# Nanobody design against a putative 3-methyladenine DNA glycosylase

The target was a putative 3-methyladenine DNA glycosylase from the Bacteroidota/Chlorobiota group.

Target sequence: MNSKIPEKDFYLNDALTVSKELLGMLLVRKTGKKFAAVRIVETEAYIGEHDPACHAFGKVTNRNSVMFGQEGRAYVYFIYGYYYCFNAVCGKEGVGNAVLIRAGEPEQGIDIMRFNRPDVKNDIELTNGPSKLCMALNIDKTLNGSDITDPESKVFITGNSGTDDFDINISRRIGLNKGIEFPYRFFIKDNPYVTKHKFNKEIINN

Starting nanobody, numbered sequentially: QVQLVESGGGLVQVGGSLRLSCVVSGSIFSGLRMGWYRQAPGKRREMVADISSFGSTDYAGSVKGRFTISRDNAKKTSYLQMNNVKPEDTGVYYCRLYSRDSYWGQGTQVTVSS

Structure prediction before any mutation:
């Protein structure tokens, strides 16, 4: 794997730019000497200043404080009492922007993902949703605040030696009751690991 | 095959002005933040200024009020206008594109003399 980890200043870009640029990159989970990695195929942008769906909309809380910190940090939050979602913090410190990584294609360590999700029979279903992805990679709140630009971190994002030879589709975000009109969901066209949803047919950029 | 080429460096007297340019070639320009960094002899490379694709700027405290960063997206060019230069502004100035892959220019020398 010829991996090149972006420097922190890449994450100074806005959430829309980072959301698109992270497609095709690898989200890597390090556990001891073992690695599990997915190619990122679906992202969503959350912009704290203007987006009522963003956790950072309004005020700083204990839950969302990582979003207001240094760019290039993991923001991991808990939902439904069981599930986690993984985000990359972006924008200048204090701004409160993040990119949700919604789905990935297994690249390395699929045996680890199967071990973490033993009831899943179809490998596509291991990682084709944000909570599925976190379960497969064993991502929980202990990784909140991790430096995703440091290869010594337990979780980081790195370049993929494969090509970015794919088209990007844009749609509304999934599962929201606020800010529902914003075209802030980005995914690789025709990729089977993208979350299954009716919005996959409601493309905005075309 | 992104390339960044700086120009406009040279000798300038204290209190003078100099304009640096950085031309980006290749397919990656729109949407990415660009920056200028400098390195004095024996010092670490430091950020001087950067600018978003929307024109939002940030400056190091040592240059705020004296330097202005700008960009022309049609020409794929970033500019650093250096006014009221000081001896501590001496160094090699590098252009940077804030992409997934780290792209730097080769640098242009600025020397401030009294």
């Amino acid at each position: 794997m010829n991996s090149k980890i972006p420097e922190k200043d890449f994450y100074l870009n806005d959430a829309l730019t980072v959301s698109k640029e992270l497609l095709g990159m690898l989200l890597v989970r390090k556990t001891g000497k073992k690695f599990a990695a997915v190619r990122i195929v679906e992202t969503e942008a959350y912009i704290g200043e203007h987006d009522p769906a963003c956790h950072a909309f309004g005020k700083v809380t204990n839950r969302n404080s990582v979003m207001f910190g240094q760019e290039g940090r993991a923001y991991v939050y808990f939902i439904y009492g069981y599930y986690y979602c993984f985000n990359a913090v972006c924008g200048k410190e204090g701004v409160g922007n993040a990119v949700l990584i919604r789905a990935g294609e297994p690249e390395q360590g699929i045996d680890i993902m199967r071990f973490n999700r033993p009831d899943v029979k179809n490998d596509i279903e291991l990682t084709n949703g944000p909570s599925k992805l976190c379960m497969a990679l064993n991502i929980d709140k202990t990784l909140n605040g991790s430096d995703i630009t440091d290869p010594e971190s337990k979780v980081f994002i790195t370049g993929n030696s494969g090509t970015d030879d794919f088209d990007i589709n844009i749609s509304r975000r999934i599962g929201l009751n606020k800010g529902i009109e914003f075209p802030y969901r980005f995914f690789i066209k025709d990729n089977p690991y993208v979350t299954k949803h009716k919005f996959n047919k409601e493309i905005i950029n075309n | 095959q992104v390339q960044l080429v700086e120009s406009g460096g040279g000798l300038v007297q204290v209190g003078g002005s100099l304009r640096l340019s950085c031309v980006v070639s290749g397919s990656i320009f729109s949407g990415l933040r660009m920056g200028w960094y400098r390195q004095a002899p024996g010092k670490r490379r430091e950020m001087v200024a950067d600018i978003s694709s929307f024109g939002s700027t940030d400056y190091a405290g040592s240059v705020k009020g004296r330097f202005t960063i700008s960009r022309d997206n049609a020409k794929k060019t970033s500019y650093l206008q250096m006014n009221n230069v000081k001896p501590e502004d001496t160094g090699v100035y590098y252009c940077r594109l804030y992409s997934r892959d780290s792209y730097w220019g080769q640098g242009t020398q600025v020397t401030v003399s009294s």

All structures and binding effects here were computed rather than measured, and could be mistaken.

## CDR1 and CDR3

The first design put leucine in place of the binder's Ile28, and the prediction read as no real difference in affinity. Neither side chain made steady contact with the target, so this CDR1 edit only rearranged a hydrophobic group outside the interface. The starting nanobody remained the reference, the best design so far.

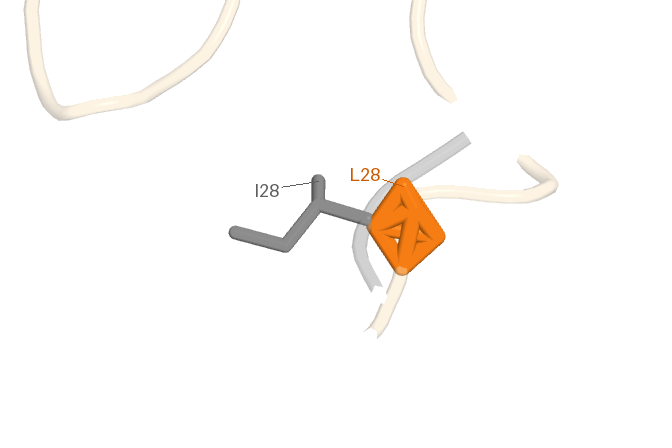
Leucine in place of Ile28, with no target residue near enough to draw; close-ups show old side chains in gray, new ones in orange and target residues in blue. The close-ups each come from a single predicted structure, whose polar contacts are dashed; some don't hold up in repeat predictions, and the text doesn't count them.

For histidine in place of Leu32 and lysine in place of Arg100, the model indicated severely impaired binding. Leu32 had only grazed the target's Asn13 and Thr17. Arg100, in CDR3, had packed against the target's Phe10, Glu21 and Met25, hydrogen-bonded to the Glu21 backbone, and formed salt bridges with Glu21 and Asp164. The variant could not be placed reliably on the target. Lysine keeps the charge but lacks arginine's flat, hydrogen-bonding guanidinium group, a plausible cause that the paired edits left unproven.

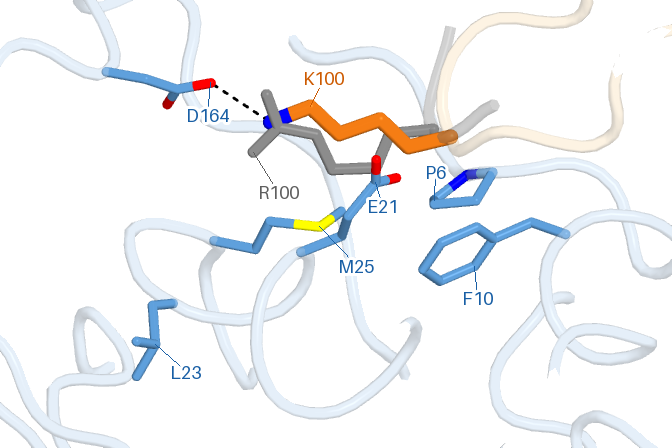
Lysine in place of Arg100, with target residues including Phe10, Glu21, Met25 and Asp164.

With glutamine in place of Leu32, asparagine in place of Tyr98 and tyrosine in place of Arg100, computed binding was far weaker. Again no dependable pose emerged. Tyr98 had rested against the target's Asp9 and Leu12, with a backbone hydrogen bond to Asn13. Asparagine offers much less packing surface, and tyrosine at 100 cannot form salt bridges, so either edit could have contributed.

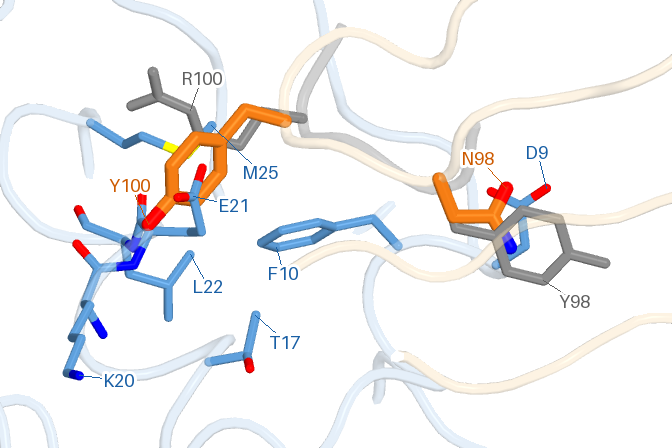
Tyrosine in place of Arg100 and asparagine in place of Tyr98, overlaid on the earlier pose, with target Asp9, Phe10, Glu21 and Met25.

The design with tyrosine in place of Ser99 and glycine in place of Asp101 was expected to bind much less avidly than the reference. The old residues had merely brushed the target's Phe10 and Lys4, respectively, yet the variant's placement was uncertain. Such light contacts did not explain the result. Added bulk on one side of Arg100 and added flexibility on the other may have disturbed the loop.

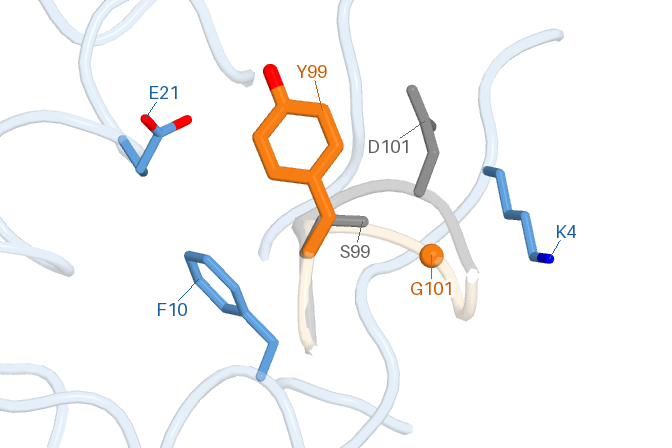
Tyrosine in place of Ser99 and glycine in place of Asp101, with target Lys4, Phe10 and Glu21.

With glycine in place of Ser102, predicted affinity appeared higher than that of the reference. The edited residue only traded a faint contact with the target's Glu7 for one with Lys4. Nearby, however, the binder's Arg96, already salt-bridged to the target's Glu7 and Asp9, now also packed against Asp9, and Asp101 gained a backbone hydrogen bond to Lys4. Glycine's conformational freedom may have let CDR3 settle more closely. This design became the reference.

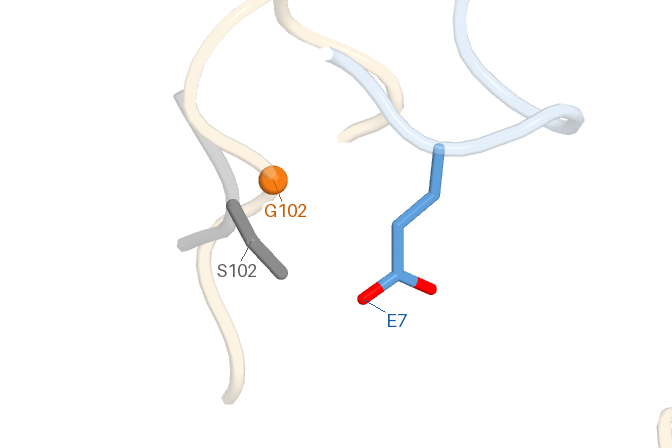
Glycine in place of Ser102, with target Glu7.

## CDR1 and CDR2, facing Thr17 and Lys92

The next design had serine in place of Gly31, aspartate in place of Phe54 and proline in place of Thr57, and the prediction suggested a gain in affinity. Position 31 kept its backbone hydrogen bond to the target's Thr17, while positions 54 and 57 gave up marginal contacts with Asp14 and Lys92. The binder's unedited Asp50 gained a salt bridge to Lys92, which its Asp58 had engaged from the start. A small adjustment of CDR2 might have allowed this, but no single edit could be credited. All three were carried into the new reference.

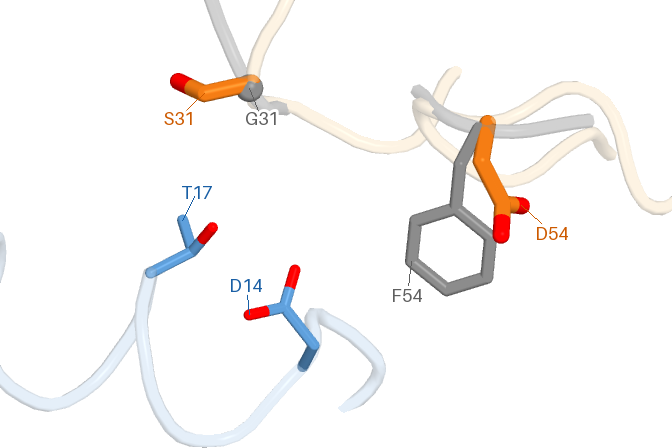
Serine in place of Gly31 and aspartate in place of Phe54, with target Asp14 and Thr17.

For histidine in place of Leu32 and valine in place of Met34, the model indicated improved binding. Where leucine had scarcely reached the target, His32 packed against its Thr17 and Glu21, polar neighbours that plausibly suit an imidazole ring. Position 34 had no steady contact before or after, though it could have acted through the fold. The binder's Arg33 exchanged packing on the target's Leu12 for a hydrogen bond to that residue's backbone.

Both edits entered the reference. Since histidine was accommodated here, Lys100 became the likelier cause of the second design's predicted loss, although the surrounding sequence had changed.

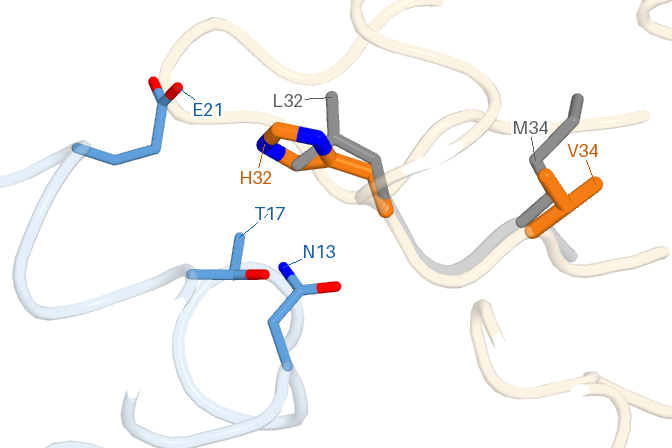
Histidine in place of Leu32 and valine in place of Met34, with target Asn13, Thr17 and Glu21.

With glycine in place of His32, asparagine in place of Asp58 and phenylalanine in place of Asp101, computed binding was much weaker. Gly32 lost the packing on the target's Thr17 and Glu21, and neutral Asn58 lost both the packing and the salt bridge with Lys92. Phe101 did lie against the target's Lys4, Met25 and Gly159, but the whole pose shifted. The binder's Phe29 and Arg100 found new contacts, while Ser31 and Arg33 lost their hydrogen bonds to Thr17 and Leu12. The new packing apparently did not compensate for what was given up.

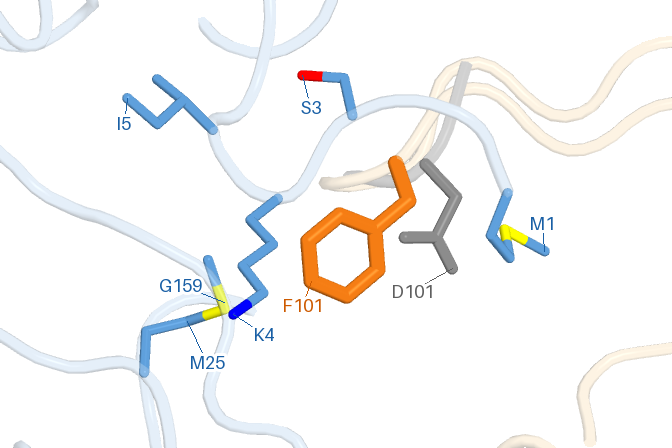
Phenylalanine in place of Asp101, with target residues including Lys4, Met25 and Gly159.

## Asp50 and the middle of CDR3

The design with serine in place of Asp50, tryptophan in place of Tyr98 and tyrosine in place of Arg100 was expected to bind far less avidly than the reference. It had no trustworthy pose. The edits removed the charges that had paired with the target's Lys92 and Glu21, and enlarged the ring lying on Asp9 and Leu12. Their separate effects could not be told apart.

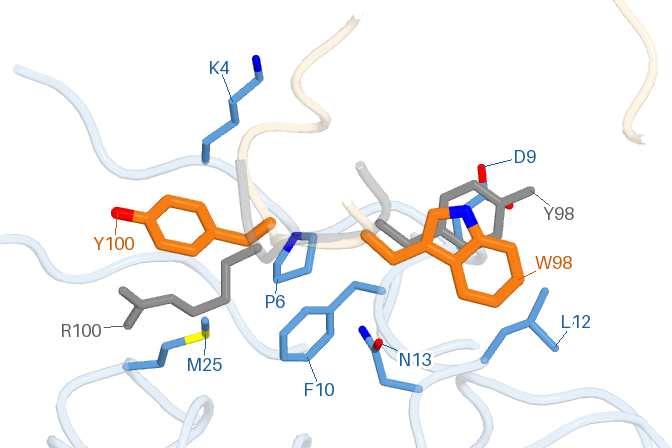
Tyrosine in place of Arg100 and tryptophan in place of Tyr98, with target residues including Asp9, Phe10, Leu12 and Met25.

With tryptophan in place of Asp50 and isoleucine in place of Tyr98, predicted affinity appeared far lower. Trp50 packed on the target's Leu12 but could not replace the salt bridge to Lys92. Ile98 kept the Asp9 contact and the backbone hydrogen bond to Asn13, but no longer covered Leu12. Elsewhere, the binder's His32 and Arg100 gained hydrogen bonds, while Arg100 lost its salt bridge to Glu21 and Arg96 its packing on Asp9. Trading charge pairs for these contacts seemed a poor exchange.

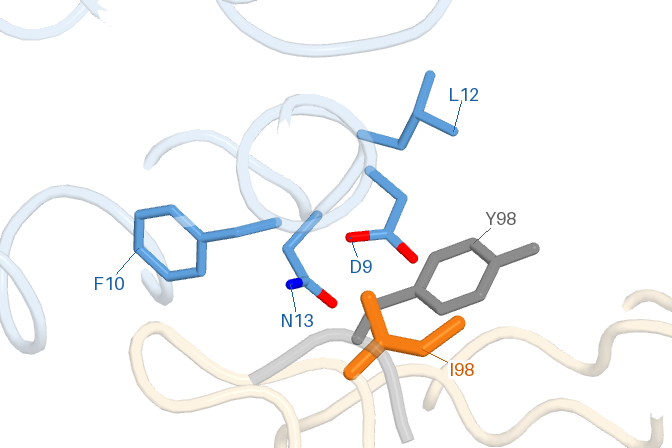
Isoleucine in place of Tyr98, with target Asp9, Phe10, Leu12 and Asn13.

## CDR3, facing Glu7, Asp9 and Phe10

For glutamate in place of Arg96 and glutamine in place of Asp101, the prediction read as a large loss in affinity. Arg96 had formed salt bridges with the target's Glu7 and Asp9, whereas Glu96 set a negative charge beside those same carboxylates. Gln101 made a backbone hydrogen bond to the target's Lys4, and Arg33 lost its bond to the Leu12 backbone. Turning attraction into repulsion was the most natural explanation.

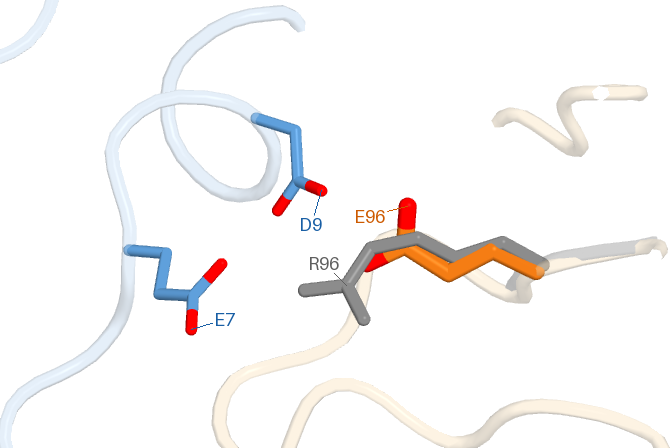
Glutamate in place of Arg96, with target Glu7 and Asp9.

The model indicated heavily impaired binding for threonine in place of Ser53, serine in place of Asp58 and tyrosine in place of Arg96. Position 53 still only skimmed the target's Asp14. Ser58 hardly reached Lys92, and although Tyr96 packed on and hydrogen-bonded to Asp9, it carried no charge for Glu7 or Asp9. Salt bridges thus vanished from both CDR2 and CDR3, and either loss could have mattered.

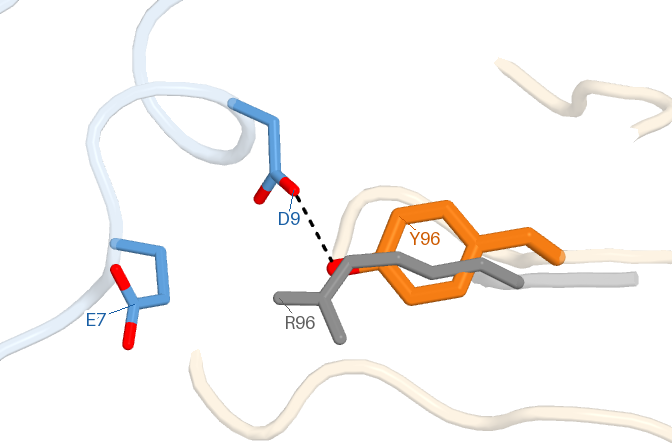
Tyrosine in place of Arg96, with target Glu7 and Asp9.

Computed binding was weaker with asparagine in place of Ser99. Both residues touched the target's Phe10 only lightly, and the one notable change was the loss of the hydrogen bond from the binder's Arg33 to the Leu12 backbone. The contacts gave no clear local cause, although a small side chain may suit this part of the loop.

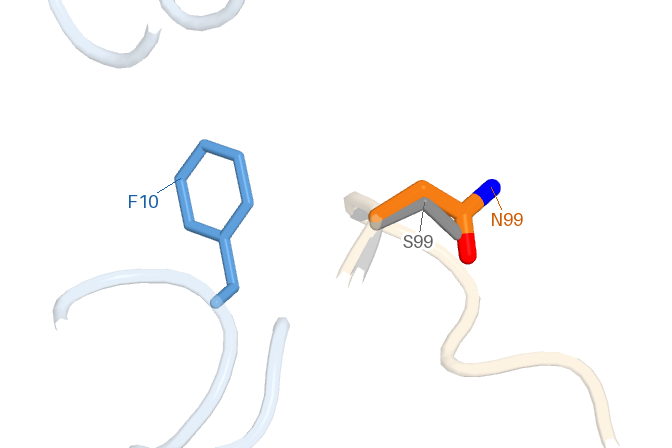
Asparagine in place of Ser99, with target Phe10.

The design with asparagine in place of Arg96, methionine in place of Ser99 and glutamine in place of Asp101 was expected to bind much less avidly than the reference. Short, neutral Asn96 lost the salt bridges and only grazed the target's Asp9. Met99 and Gln101 stayed in marginal contact with Phe10 and Lys4, adding nothing evident in return. Position 96 was the leading suspect, though it was not edited alone.

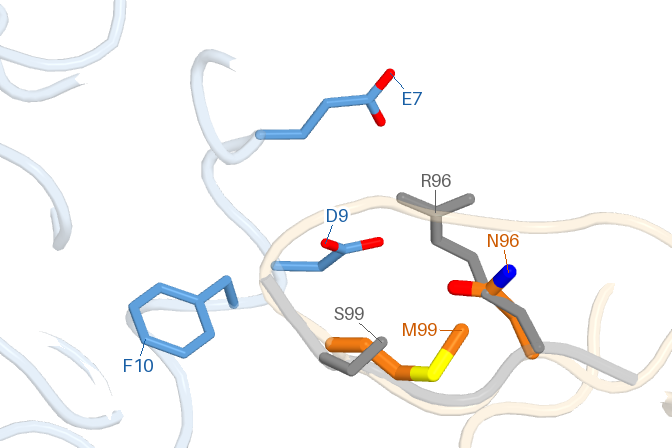
Asparagine in place of Arg96 and methionine in place of Ser99, with target Glu7, Asp9 and Phe10.

With phenylalanine in place of Tyr98 and arginine in place of Asp101, predicted affinity appeared lower. Phe98 preserved the packing on the target's Asp9 and Leu12 and the backbone hydrogen bond to Asn13, and Arg101 was as peripheral as the aspartate had been. The contacts therefore left the result unexplained. The missing hydroxyl, or a positive charge near the target's Lys4, might have been responsible.

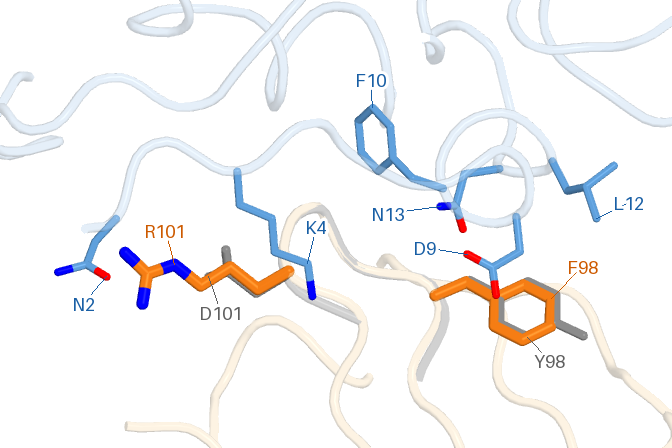
Phenylalanine in place of Tyr98 and arginine in place of Asp101, with target residues including Lys4, Asp9, Leu12 and Asn13.

For leucine in place of Arg96, the prediction pointed to a large loss in affinity. Leucine still packed on the target's Asp9, but the salt bridges to Glu7 and Asp9 were gone. This lone edit isolated the position and suggested that packing could not substitute for positive charge, in keeping with the glutamate, tyrosine and asparagine designs.

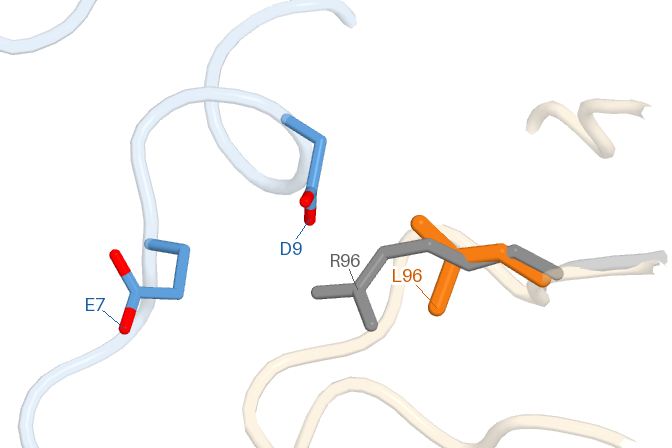
Leucine in place of Arg96, with target Glu7 and Asp9.

For glutamate in place of Arg100, the model indicated severely impaired binding. Arginine had combined packing on the target's Phe10, Glu21 and Met25 with a hydrogen bond and salt bridge to Glu21. The variant had no reliable pose. A shorter, negative side chain would be expected to cover less surface and repel Glu21. Since lysine and tyrosine designs had also lacked a dependable pose, this site probably needed arginine's shape as well as its charge.

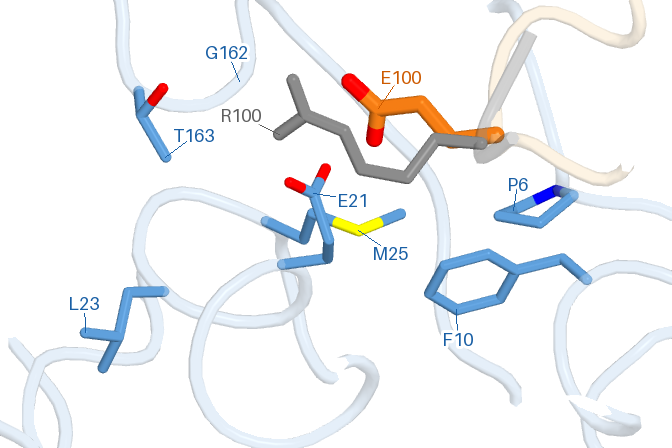
Glutamate in place of Arg100, overlaid on the earlier pose, with target residues including Phe10, Glu21 and Met25.

## What the target wanted from a binder

The best design overall was the seventh, which carried Ser31, His32, Val34, Asp54, Pro57 and Gly102. It was predicted to bind far better than the starting nanobody, with a confidently modelled interface.

Final sequence: QVQLVESGGGLVQVGGSLRLSCVVSGSIFSSHRVGWYRQAPGKRREMVADISSDGSPDYAGSVKGRFTISRDNAKKTSYLQMNNVKPEDTGVYYCRLYSRDGYWGQGTQVTVSS

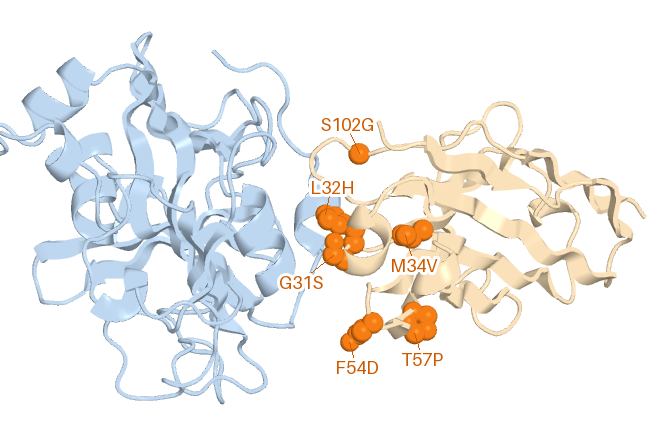
The final complex, with the target in pale blue, the binder in pale orange and side chains that differ from the start as orange spheres.

The predictions most clearly favored two CDR3 arginines: Arg96 for the target's acidic Glu7 and Asp9, and Arg100 for both Glu21 and the nonpolar Phe10 and Met25. Between them, they favored tyrosine at 98, lying over Asp9 and Leu12, and a small serine at 99, with glycine further along at 102.

In CDR1, the favored design used His32 to pack on the target's Thr17 and Glu21, while Ser31 and Arg33 supplied hydrogen bonds to Thr17, Leu12 and Asn13. In CDR2, acidic residues at 50 and 58 met the target's Lys92, despite the like charge of Arg33 nearby. The evidence for positions 32, 50, 58 and 98 came only from combined edits and was less certain.

The predictions argued against replacing either CDR3 arginine, above all with an acid, against enlarging position 99, and against giving up the charge pairs with Lys92 for neutral or hydrophobic contacts.